# A nanobody interface on a Burkholderiales antibiotic biosynthesis monooxygenase

The target is an antibiotic biosynthesis monooxygenase from Burkholderiales, or possibly one domain of it. The site combines a helical surface with neighbouring strands and loops. No binder described here has been made or assayed, and all structures and binding effects are predictions.

Target sequence: MPNASASDPAAPVFRVDKFVVPAEALPEVIAQIKRVHTILEKVPGCLRRRVLSQTGGAGEFNVINYIEWASADAIAAAVQLVQQQFEHEGFDPAAFMKQLGVRADMGFYSEV

Starting nanobody, 117 residues: QVQLQESGGGLVQAGGSLRLSCAASGSIVSDMLMGWYRQAPGKQRELVAVILGGHIYYADSVKGRFTISRDNAKNTVYLQMDSLRPEDTAVYYCNAIAANPYGYTYWGQGTQVTVSS

Backbone model:
């Protein structure tokens, strides 16, 4: 778990992806996010993973992918692993989301 | 489409310094996880340093000698390499990871660093 250098104040880095998923695509999209989570749980520095479904409110995003990372290098390692797995499977995430009509707002966050 | 162009490599004596530059286009470096990797002949590519916002990581082999930084006005990331050793000899690659569904990682073409004893 020791990193060579970590900056303060937000030791963990958060990946938060917000999706607008058509109702008919919900099961397939959620299943795909969970498949990625099973890959990520093996990556050192992946501290927490959540897939959230909207249960109320007027907001447009009905699915959230939430991942806590111990460090930026853990993110770098994870992305390479996931991309290698997608290439082996012939999976194209951009085409997947386009075919299902999914919109996404993806980003990295720090606690303040 | 993110494109990355490295520069600043060359031949330097042990104990010397070099500064590598990675100019990015197609996205903003402050929005991406930017990194430097290196690959010596016959070795696997290894992570040297990454920067994302205020988060910075260095490989143990370069701590205290290398500094990663960015200049948002020039959309450029740097690797300042001080106290260079012959074992730092490698091709250095810039890497960017964007949080988007269309391309997760982007690589530059690499720049050669050679440290003579």
């Amino acid at each position: 778990m020791p990193n060579a250098s970590a900056s303060d104040p937000a030791a963990p880095v958060f990946r938060v992806d917000k999706f607008v998923v058509p109702a008919e695509a919900l099961p397939e999209v959620i299943a795909q996010i969970k498949r990625v989570h099973t890959i990520l749980e093996k990556v050192p520095g992946c501290l927490r993973r959540r897939v959230l479904s909207q249960t109320g409110g007027a907001g447009e995003f009905n699915v959230i992918n939430y991942i806590e990372w111990a460090s930026a290098d853990a993110i770098a390692a994870a992305v390479q692993l996931v991309q290698q797995q997608f290439e082996h499977e012939g999976f194209d995430p951009a085409a997947f989301m386009k075919q299902l009509g999914v919109r996404a707002d993806m980003g990295f966050y720090s606690e303040v | 489409q993110v494109q990355l162009q490295e520069s600043g490599g060359g031949l330097v004596q042990a104990g010397g310094s070099l500064r590598l530059s990675c100019a990015a286009s197609g996205s903003i470096v402050s929005d991406m996880l930017m990194g430097w990797y290196r690959q010596a002949p016959g070795k696997q590519r290894e992570l040297v340093a990454v920067i994302l916002g205020g988060h910075i990581y260095y490989a143990d082999s370069v701590k205290g000698r290398f500094t990663i930084s960015r200049d948002n006005a020039k959309n450029t990331v740097y690797l300042q390499m001080d106290s260079l050793r012959p074992e730092d000899t490698a091709v250095y690659y810039c890497n960017a990871i964007a949080a988007n569904p269309y391309g997760y990682t982007y690589w530059g073409q690499g720049t050669q660093v050679t440290v003579s004893s």

Numbering is sequential along each chain and follows no antibody scheme. Initially, the binder's Leu33 (CDR1), Leu47 (framework), Val50 and Tyr57 (CDR2) gather around target Ala72, Asp73 and Ile75, while CDR3 reaches from that helix to target Met106, Gly107 and Phe108. Each step makes substitutions in the best nanobody so far, the incumbent, and is compared with it.

## CDR2 and CDR3 across the helices and strands

Step 1 puts isoleucine in place of Tyr57 in CDR2 and methionine in place of Pro101 in CDR3, and the variant is predicted to bind far worse. Tyr57 rests against target Asp73, and Pro101 against target Met97 and Met106. Losing proline's ring may loosen the loop, but no reliable pose emerges to test that idea.

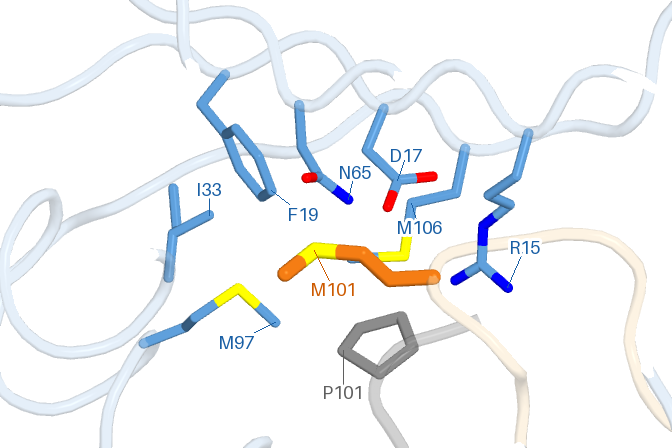
Methionine (orange) in place of Pro101 (gray), laid onto the earlier pose, near target Met97 and Met106 (blue). Only one of the repeated predictions is pictured each time, with dashes for its possible hydrogen bonds; the discussion ignores those that don't recur across predictions.

Step 2, with alanine in place of Leu52 in CDR2 and lysine in place of Ile97 in CDR3, is predicted to weaken binding greatly. Residue 52 still meets target Phe108, and residue 97 target Ala76 and Val79, but the pose shifts and binder Tyr37 loses its hydrogen bond to target Gln80. A shortened side chain and a charge on a nonpolar patch are both plausible costs.

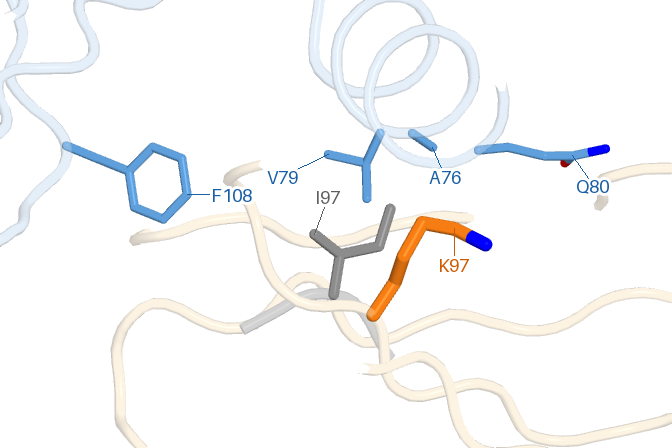
Lysine in place of Ile97, with target Ala76, Val79, Gln80 and Phe108.

Step 3 places two substitutions in CDR3, glutamate in place of Asn100 and phenylalanine in place of Tyr102. The variant is predicted to bind better and becomes the incumbent. Asn100 only grazes target Met106, whereas Glu100 makes a backbone hydrogen bond to target Arg15. Tyr102 lies on target Ala94; Phe102 settles among target Phe19, Gln32, Ile33, Phe86, Pro93, Phe96 and Met97. Removing the hydroxyl probably eases burial in this largely hydrophobic pocket, although the credit cannot be divided.

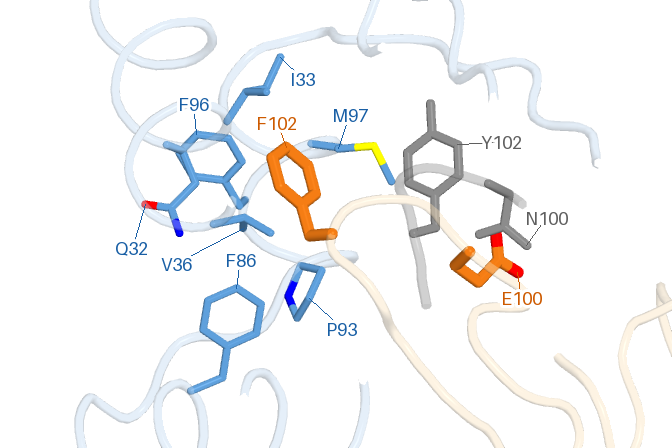
Phenylalanine in place of Tyr102 and glutamate in place of Asn100, with the old binder laid onto the new pose, near target Ile33, Phe86 and Met97.

Step 4 introduces phenylalanine in place of Tyr57 and leucine in place of Ile97, and is predicted to bind worse. Phe57 stays on target Asp73, while Leu97 keeps target Val79 but trades Ala76 for Phe108. The missing hydroxyl or altered branching may matter, but the contacts offer no clear explanation.

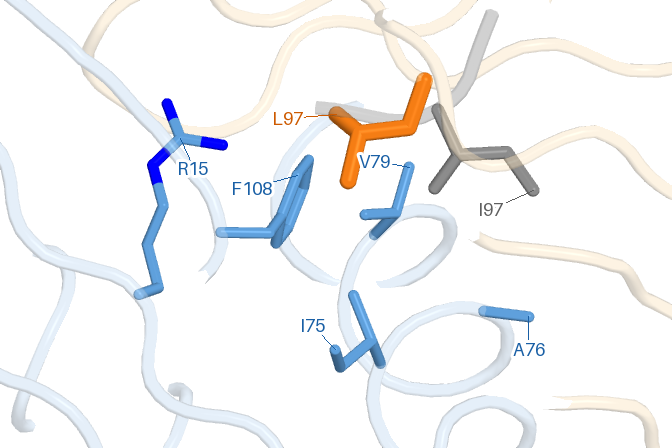
Leucine in place of Ile97, with target Ala76, Val79 and Phe108.

With asparagine in place of Leu52 and lysine in place of Gly103 in CDR3, step 5 is predicted to bind much worse. In the incumbent, Leu52 covers target Val13 and Phe108, and Gly103 brushes target Val79. Polar groups seem ill suited to these nonpolar neighbours, though the variant's placement is too uncertain to say more.

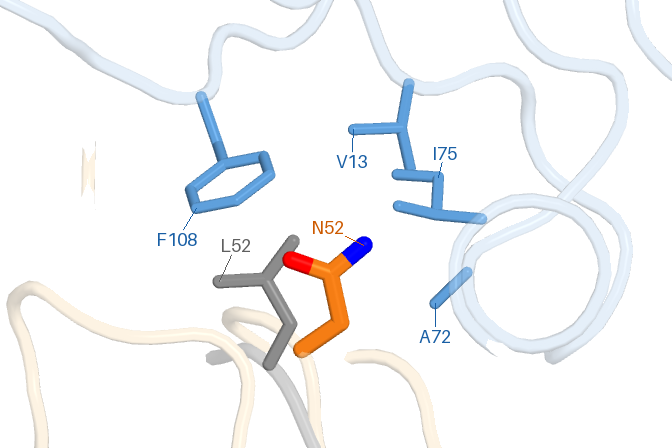
Asparagine in place of Leu52, laid onto the earlier pose, near target Val13 and Phe108.

## The edges of the interface

Step 6 brings leucine in place of Met32 in CDR1 and glutamine in place of Thr105 in CDR3. The pair is predicted to strengthen binding and is carried forward with Glu100 and Phe102. Residue 32 gives up a marginal contact with target Phe108. Thr105 hardly reaches target Val79 and Gln83, whereas the longer Gln105 lies against both and hydrogen-bonds to Gln83. That reach is a plausible source of the gain, but it is not isolated and the pose also shifts. In this new incumbent, binder Phe102 sits among target Arg15, Val36, Ile67, Trp69, Val79 and Val82.

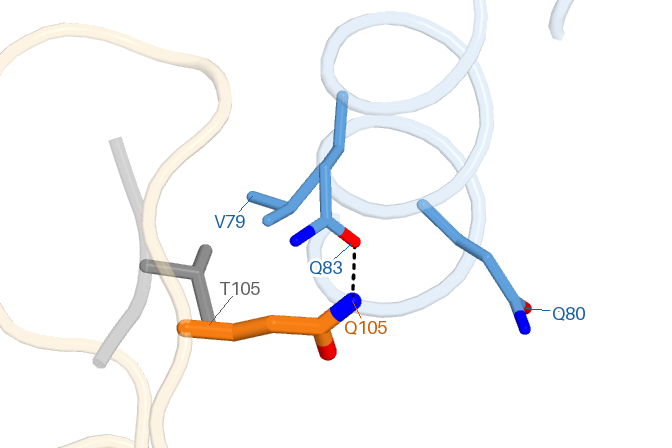
Glutamine in place of Thr105, with target Val79, Gln80 and Gln83.

In step 7, isoleucine in place of Tyr57 and proline in place of Gly103 are predicted to weaken binding sharply. Ile57 keeps target Asp73 and adds Ser71. Gly103 skims target Val79, Val82, Gln83 and Phe86; Pro103 presses on Val79, and neighbouring Phe102 loses target Arg15 and Ile67. Proline's restricted backbone may distort the loop.

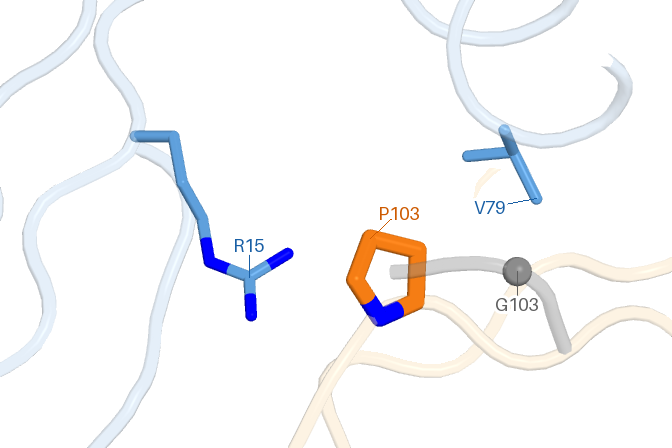
Proline in place of Gly103, with the old binder laid onto the new pose, near target Arg15 and Val79.

Step 8 has tyrosine in place of His55 in CDR2 and isoleucine in place of Ala98 in CDR3, and is predicted to bind far worse. His55 lies on target Ala11 and Val13 and hydrogen-bonds to Ser110 and the Ala11 backbone. Tyr55 keeps Val13 and meets target Ser71 and Ala72, but makes neither bond, suggesting that the smaller imidazole fits these polar partners better. Ala98 grazes target Arg15 and Phe108, while Ile98 finds no lasting partner.

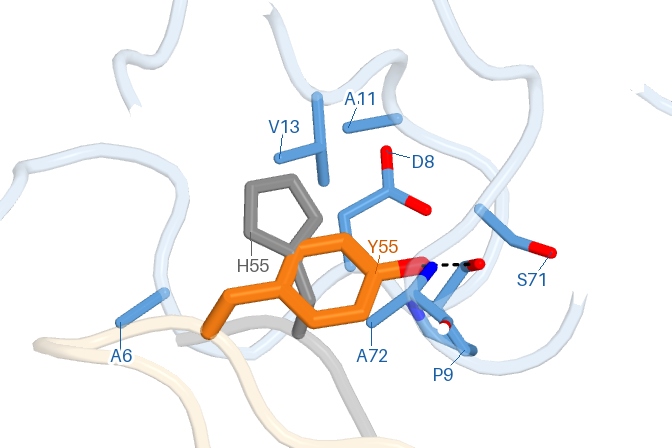
Tyrosine in place of His55, with target Ala11, Val13, Ser71 and Ala72.

## The Ala72 patch and the CDR3 tip

Step 9 sets glycine in place of Leu33 and glutamine in place of Tyr57; the variant is predicted to bind much worse. The incumbent's Leu33 covers target Ala72 and Ile75, and its Tyr57 meets target Asp73. Removing a side chain and an aromatic ring probably strips packing from this helix, but no dependable pose is found.

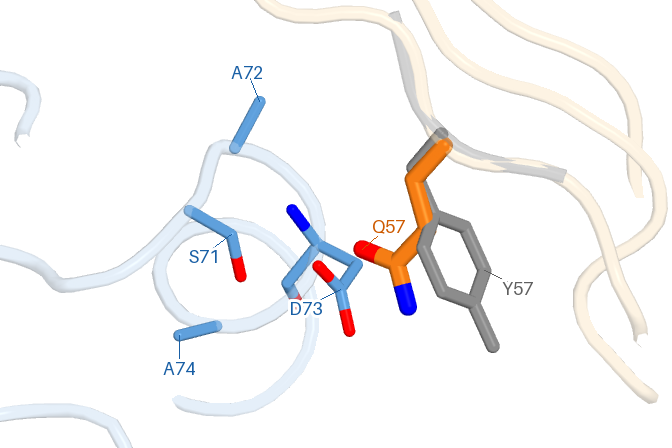
Glutamine in place of Tyr57, laid onto the earlier pose, near target Ser71, Ala72 and Asp73.

Tryptophan in place of Leu33 and methionine in place of Phe102, in step 10, are predicted to weaken binding severely. The complex cannot be placed with confidence. Tryptophan may crowd target Ala72 and Ile75, and flexible methionine may fill the pocket by target Val36 and Ile67 less well than a rigid ring.

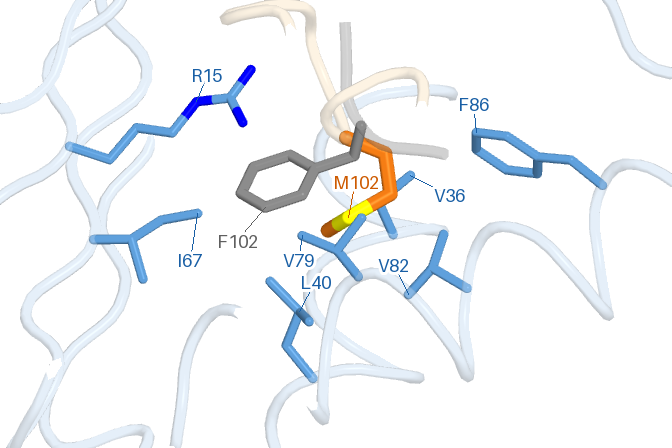
Methionine in place of Phe102, with target Val36, Ile67, Val79 and Val82.

Step 11 uses arginine in place of both Leu33 and Pro101, and is predicted to bind far worse. Again there is no trustworthy pose. Both positions face nonpolar surfaces, Pro101 now touching target Pro93, Met97 and Met106, so the cost of burying charge is a reasonable suspicion.

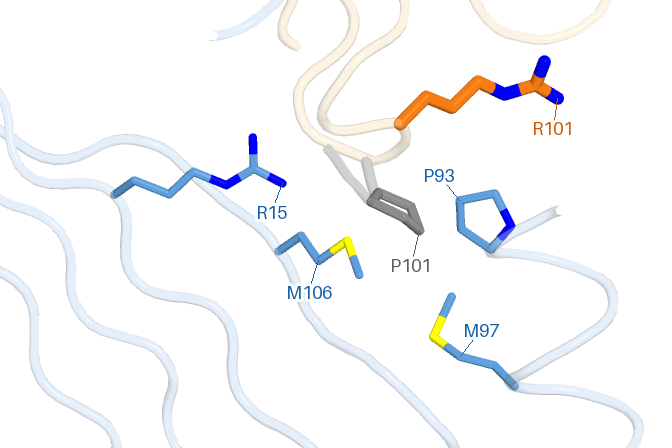
Arginine in place of Pro101, with target Arg15, Pro93, Met97 and Met106.

## The Phe108 and Val79 surfaces

Step 12, with asparagine in place of Asp31 in CDR1 and serine in place of Gly103, is predicted to bind worse. Residue 31 only brushes target Phe108 in either form. Ser103 packs against target Val79, while Phe102 leaves target Arg15 and Ile67 for Gln32, Ile33 and Phe86. Even a small side chain at 103 may reposition the loop tip.

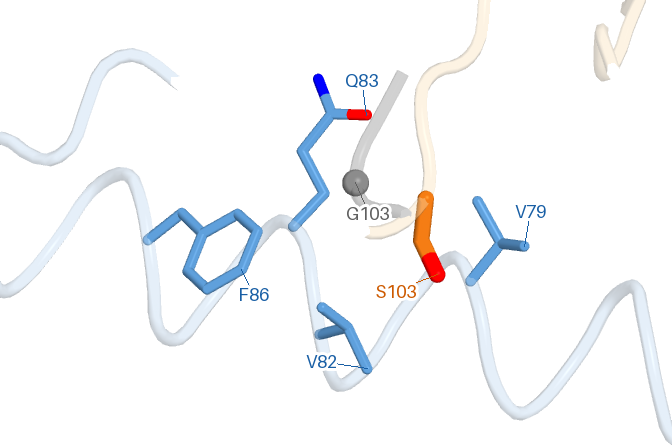
Serine in place of Gly103, with target Val79, Val82, Gln83 and Phe86.

For step 13, phenylalanine goes in place of Leu33 and methionine in place of Gly54 in CDR2, and the variant is predicted to bind much worse. Gly54 lies just within reach of target Ser7 and Pro9. Added bulk there, or against target Ala72 and Ile75, could obstruct the fit, but without a credible pose this remains conjecture.

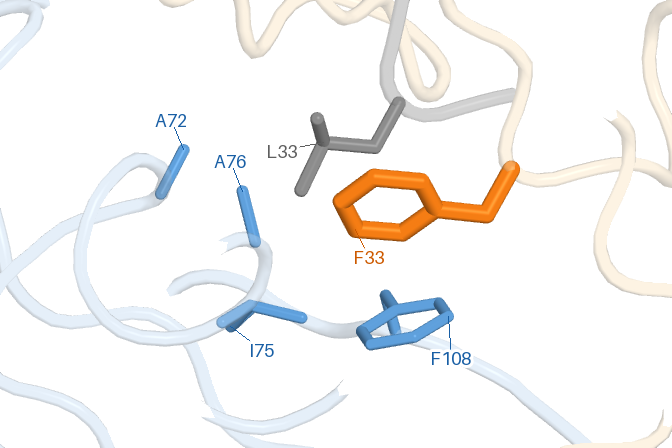
Phenylalanine in place of Leu33, with target Ala72, Ile75 and Phe108.

Step 14 combines aspartate in place of Gly53 in CDR2 with serine in place of Gly103, and is predicted to weaken binding. Residue 53 has no stable target contact before or after. Ser103 hydrogen-bonds to target Arg15, yet Phe102 moves as in step 12. The repetition points to the shared serine, though it is never tested alone.

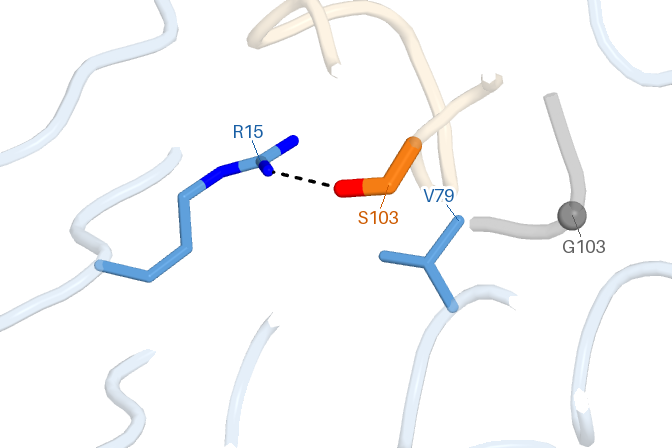
Serine in place of Gly103, with the old binder laid onto the new pose, near target Arg15 and Val79.

With alanine in place of Leu52 and aspartate in place of Tyr57, step 15 is predicted to bind far worse. Residue 52 loses target Phe108, residue 57 leaves target Asp73 and scarcely reaches Ser71, and the pose shifts. Lost packing and repulsion between the two aspartates may both contribute.

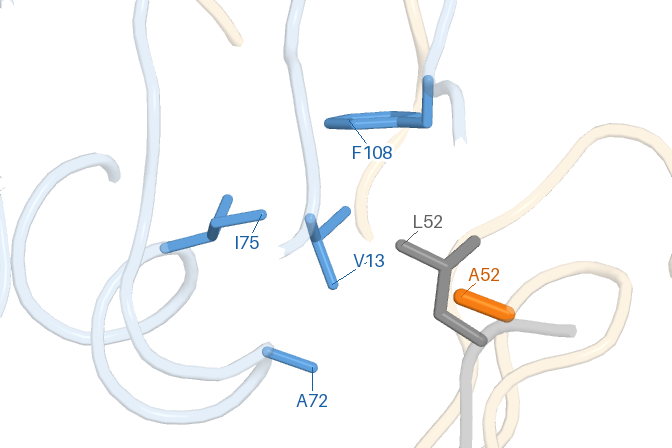
Alanine in place of Leu52, with target Val13, Ile75 and Phe108.

## The Gln83 and Asp92 region

Step 16 installs arginine in place of Tyr104 and asparagine in place of Gln105, both in CDR3, and is predicted to bind worse. Tyr104 rests on target Pro93 and Ala94 and hydrogen-bonds to Asp92 and the Ala94 backbone. Arg104 forms no salt bridge with Asp92 and merely grazes target Val79 and Gln83. The shorter Asn105 still hydrogen-bonds to Gln83 but loses Val79. These losses plausibly explain the decline, along with Phe102 leaving target Arg15, Ile67 and Trp69.

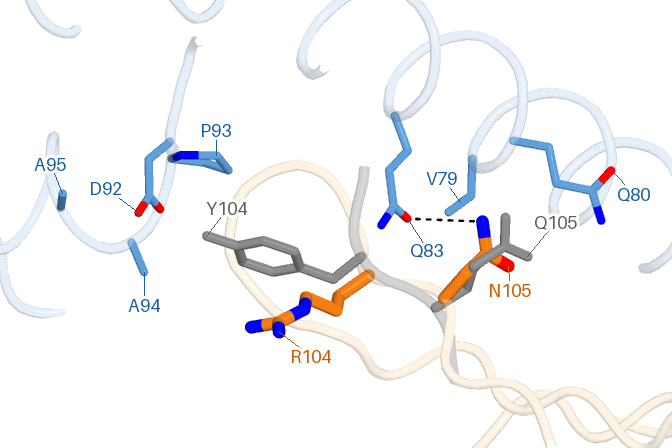
Arginine in place of Tyr104 and asparagine in place of Gln105, with target Val79, Gln83, Asp92 and Ala94.

## The complete interface

The best design is that of step 6, carrying Leu32, Glu100, Phe102 and Gln105. It is predicted to bind better than the starting nanobody, and its interface is modelled with confidence.

Final sequence: QVQLQESGGGLVQAGGSLRLSCAASGSIVSDLLMGWYRQAPGKQRELVAVILGGHIYYADSVKGRFTISRDNAKNTVYLQMDSLRPEDTAVYYCNAIAAEPFGYQYWGQGTQVTVSS

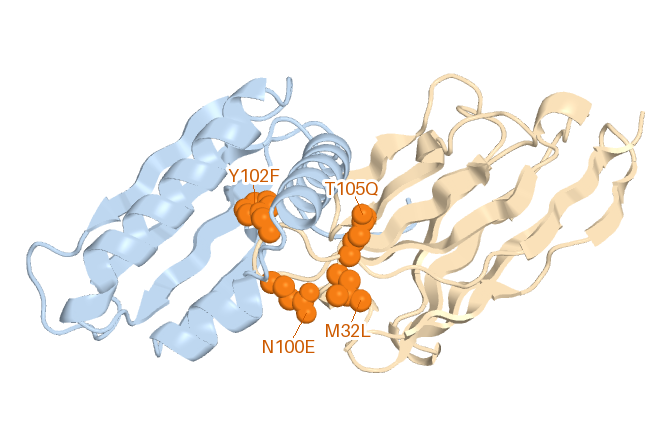
The whole final complex, with the target pale blue, the binder pale orange and the side chains that differ from the start as orange spheres.

Because substitutions always come in pairs, preferences at individual positions are inferences. In CDR3, the predictions favor phenylalanine at 102 in the largely hydrophobic target pocket, flanked by proline at 101 and glycine at 103. Glu100 offers its backbone to target Arg15, Tyr104 supplies a ring and hydrogen bonds around target Asp92 to Ala94, and Gln105 spans target Val79 and Gln83.

Elsewhere, they favor medium-sized aliphatic side chains: Leu33 on target Ala72 and Ile75, Leu52 on target Phe108, and Ile97 on target Ala76 and Val79. They also favor His55 hydrogen-bonding to target Ala11 and Ser110, and Tyr57 against target Asp73. Binder Leu47, Val50 and Ala99 add packing but are never varied.

The predictions argue against charge on the nonpolar patches, larger or smaller residues at 33, small or polar ones at 52, an acid facing target Asp73, and changes at 103 that may unseat Phe102.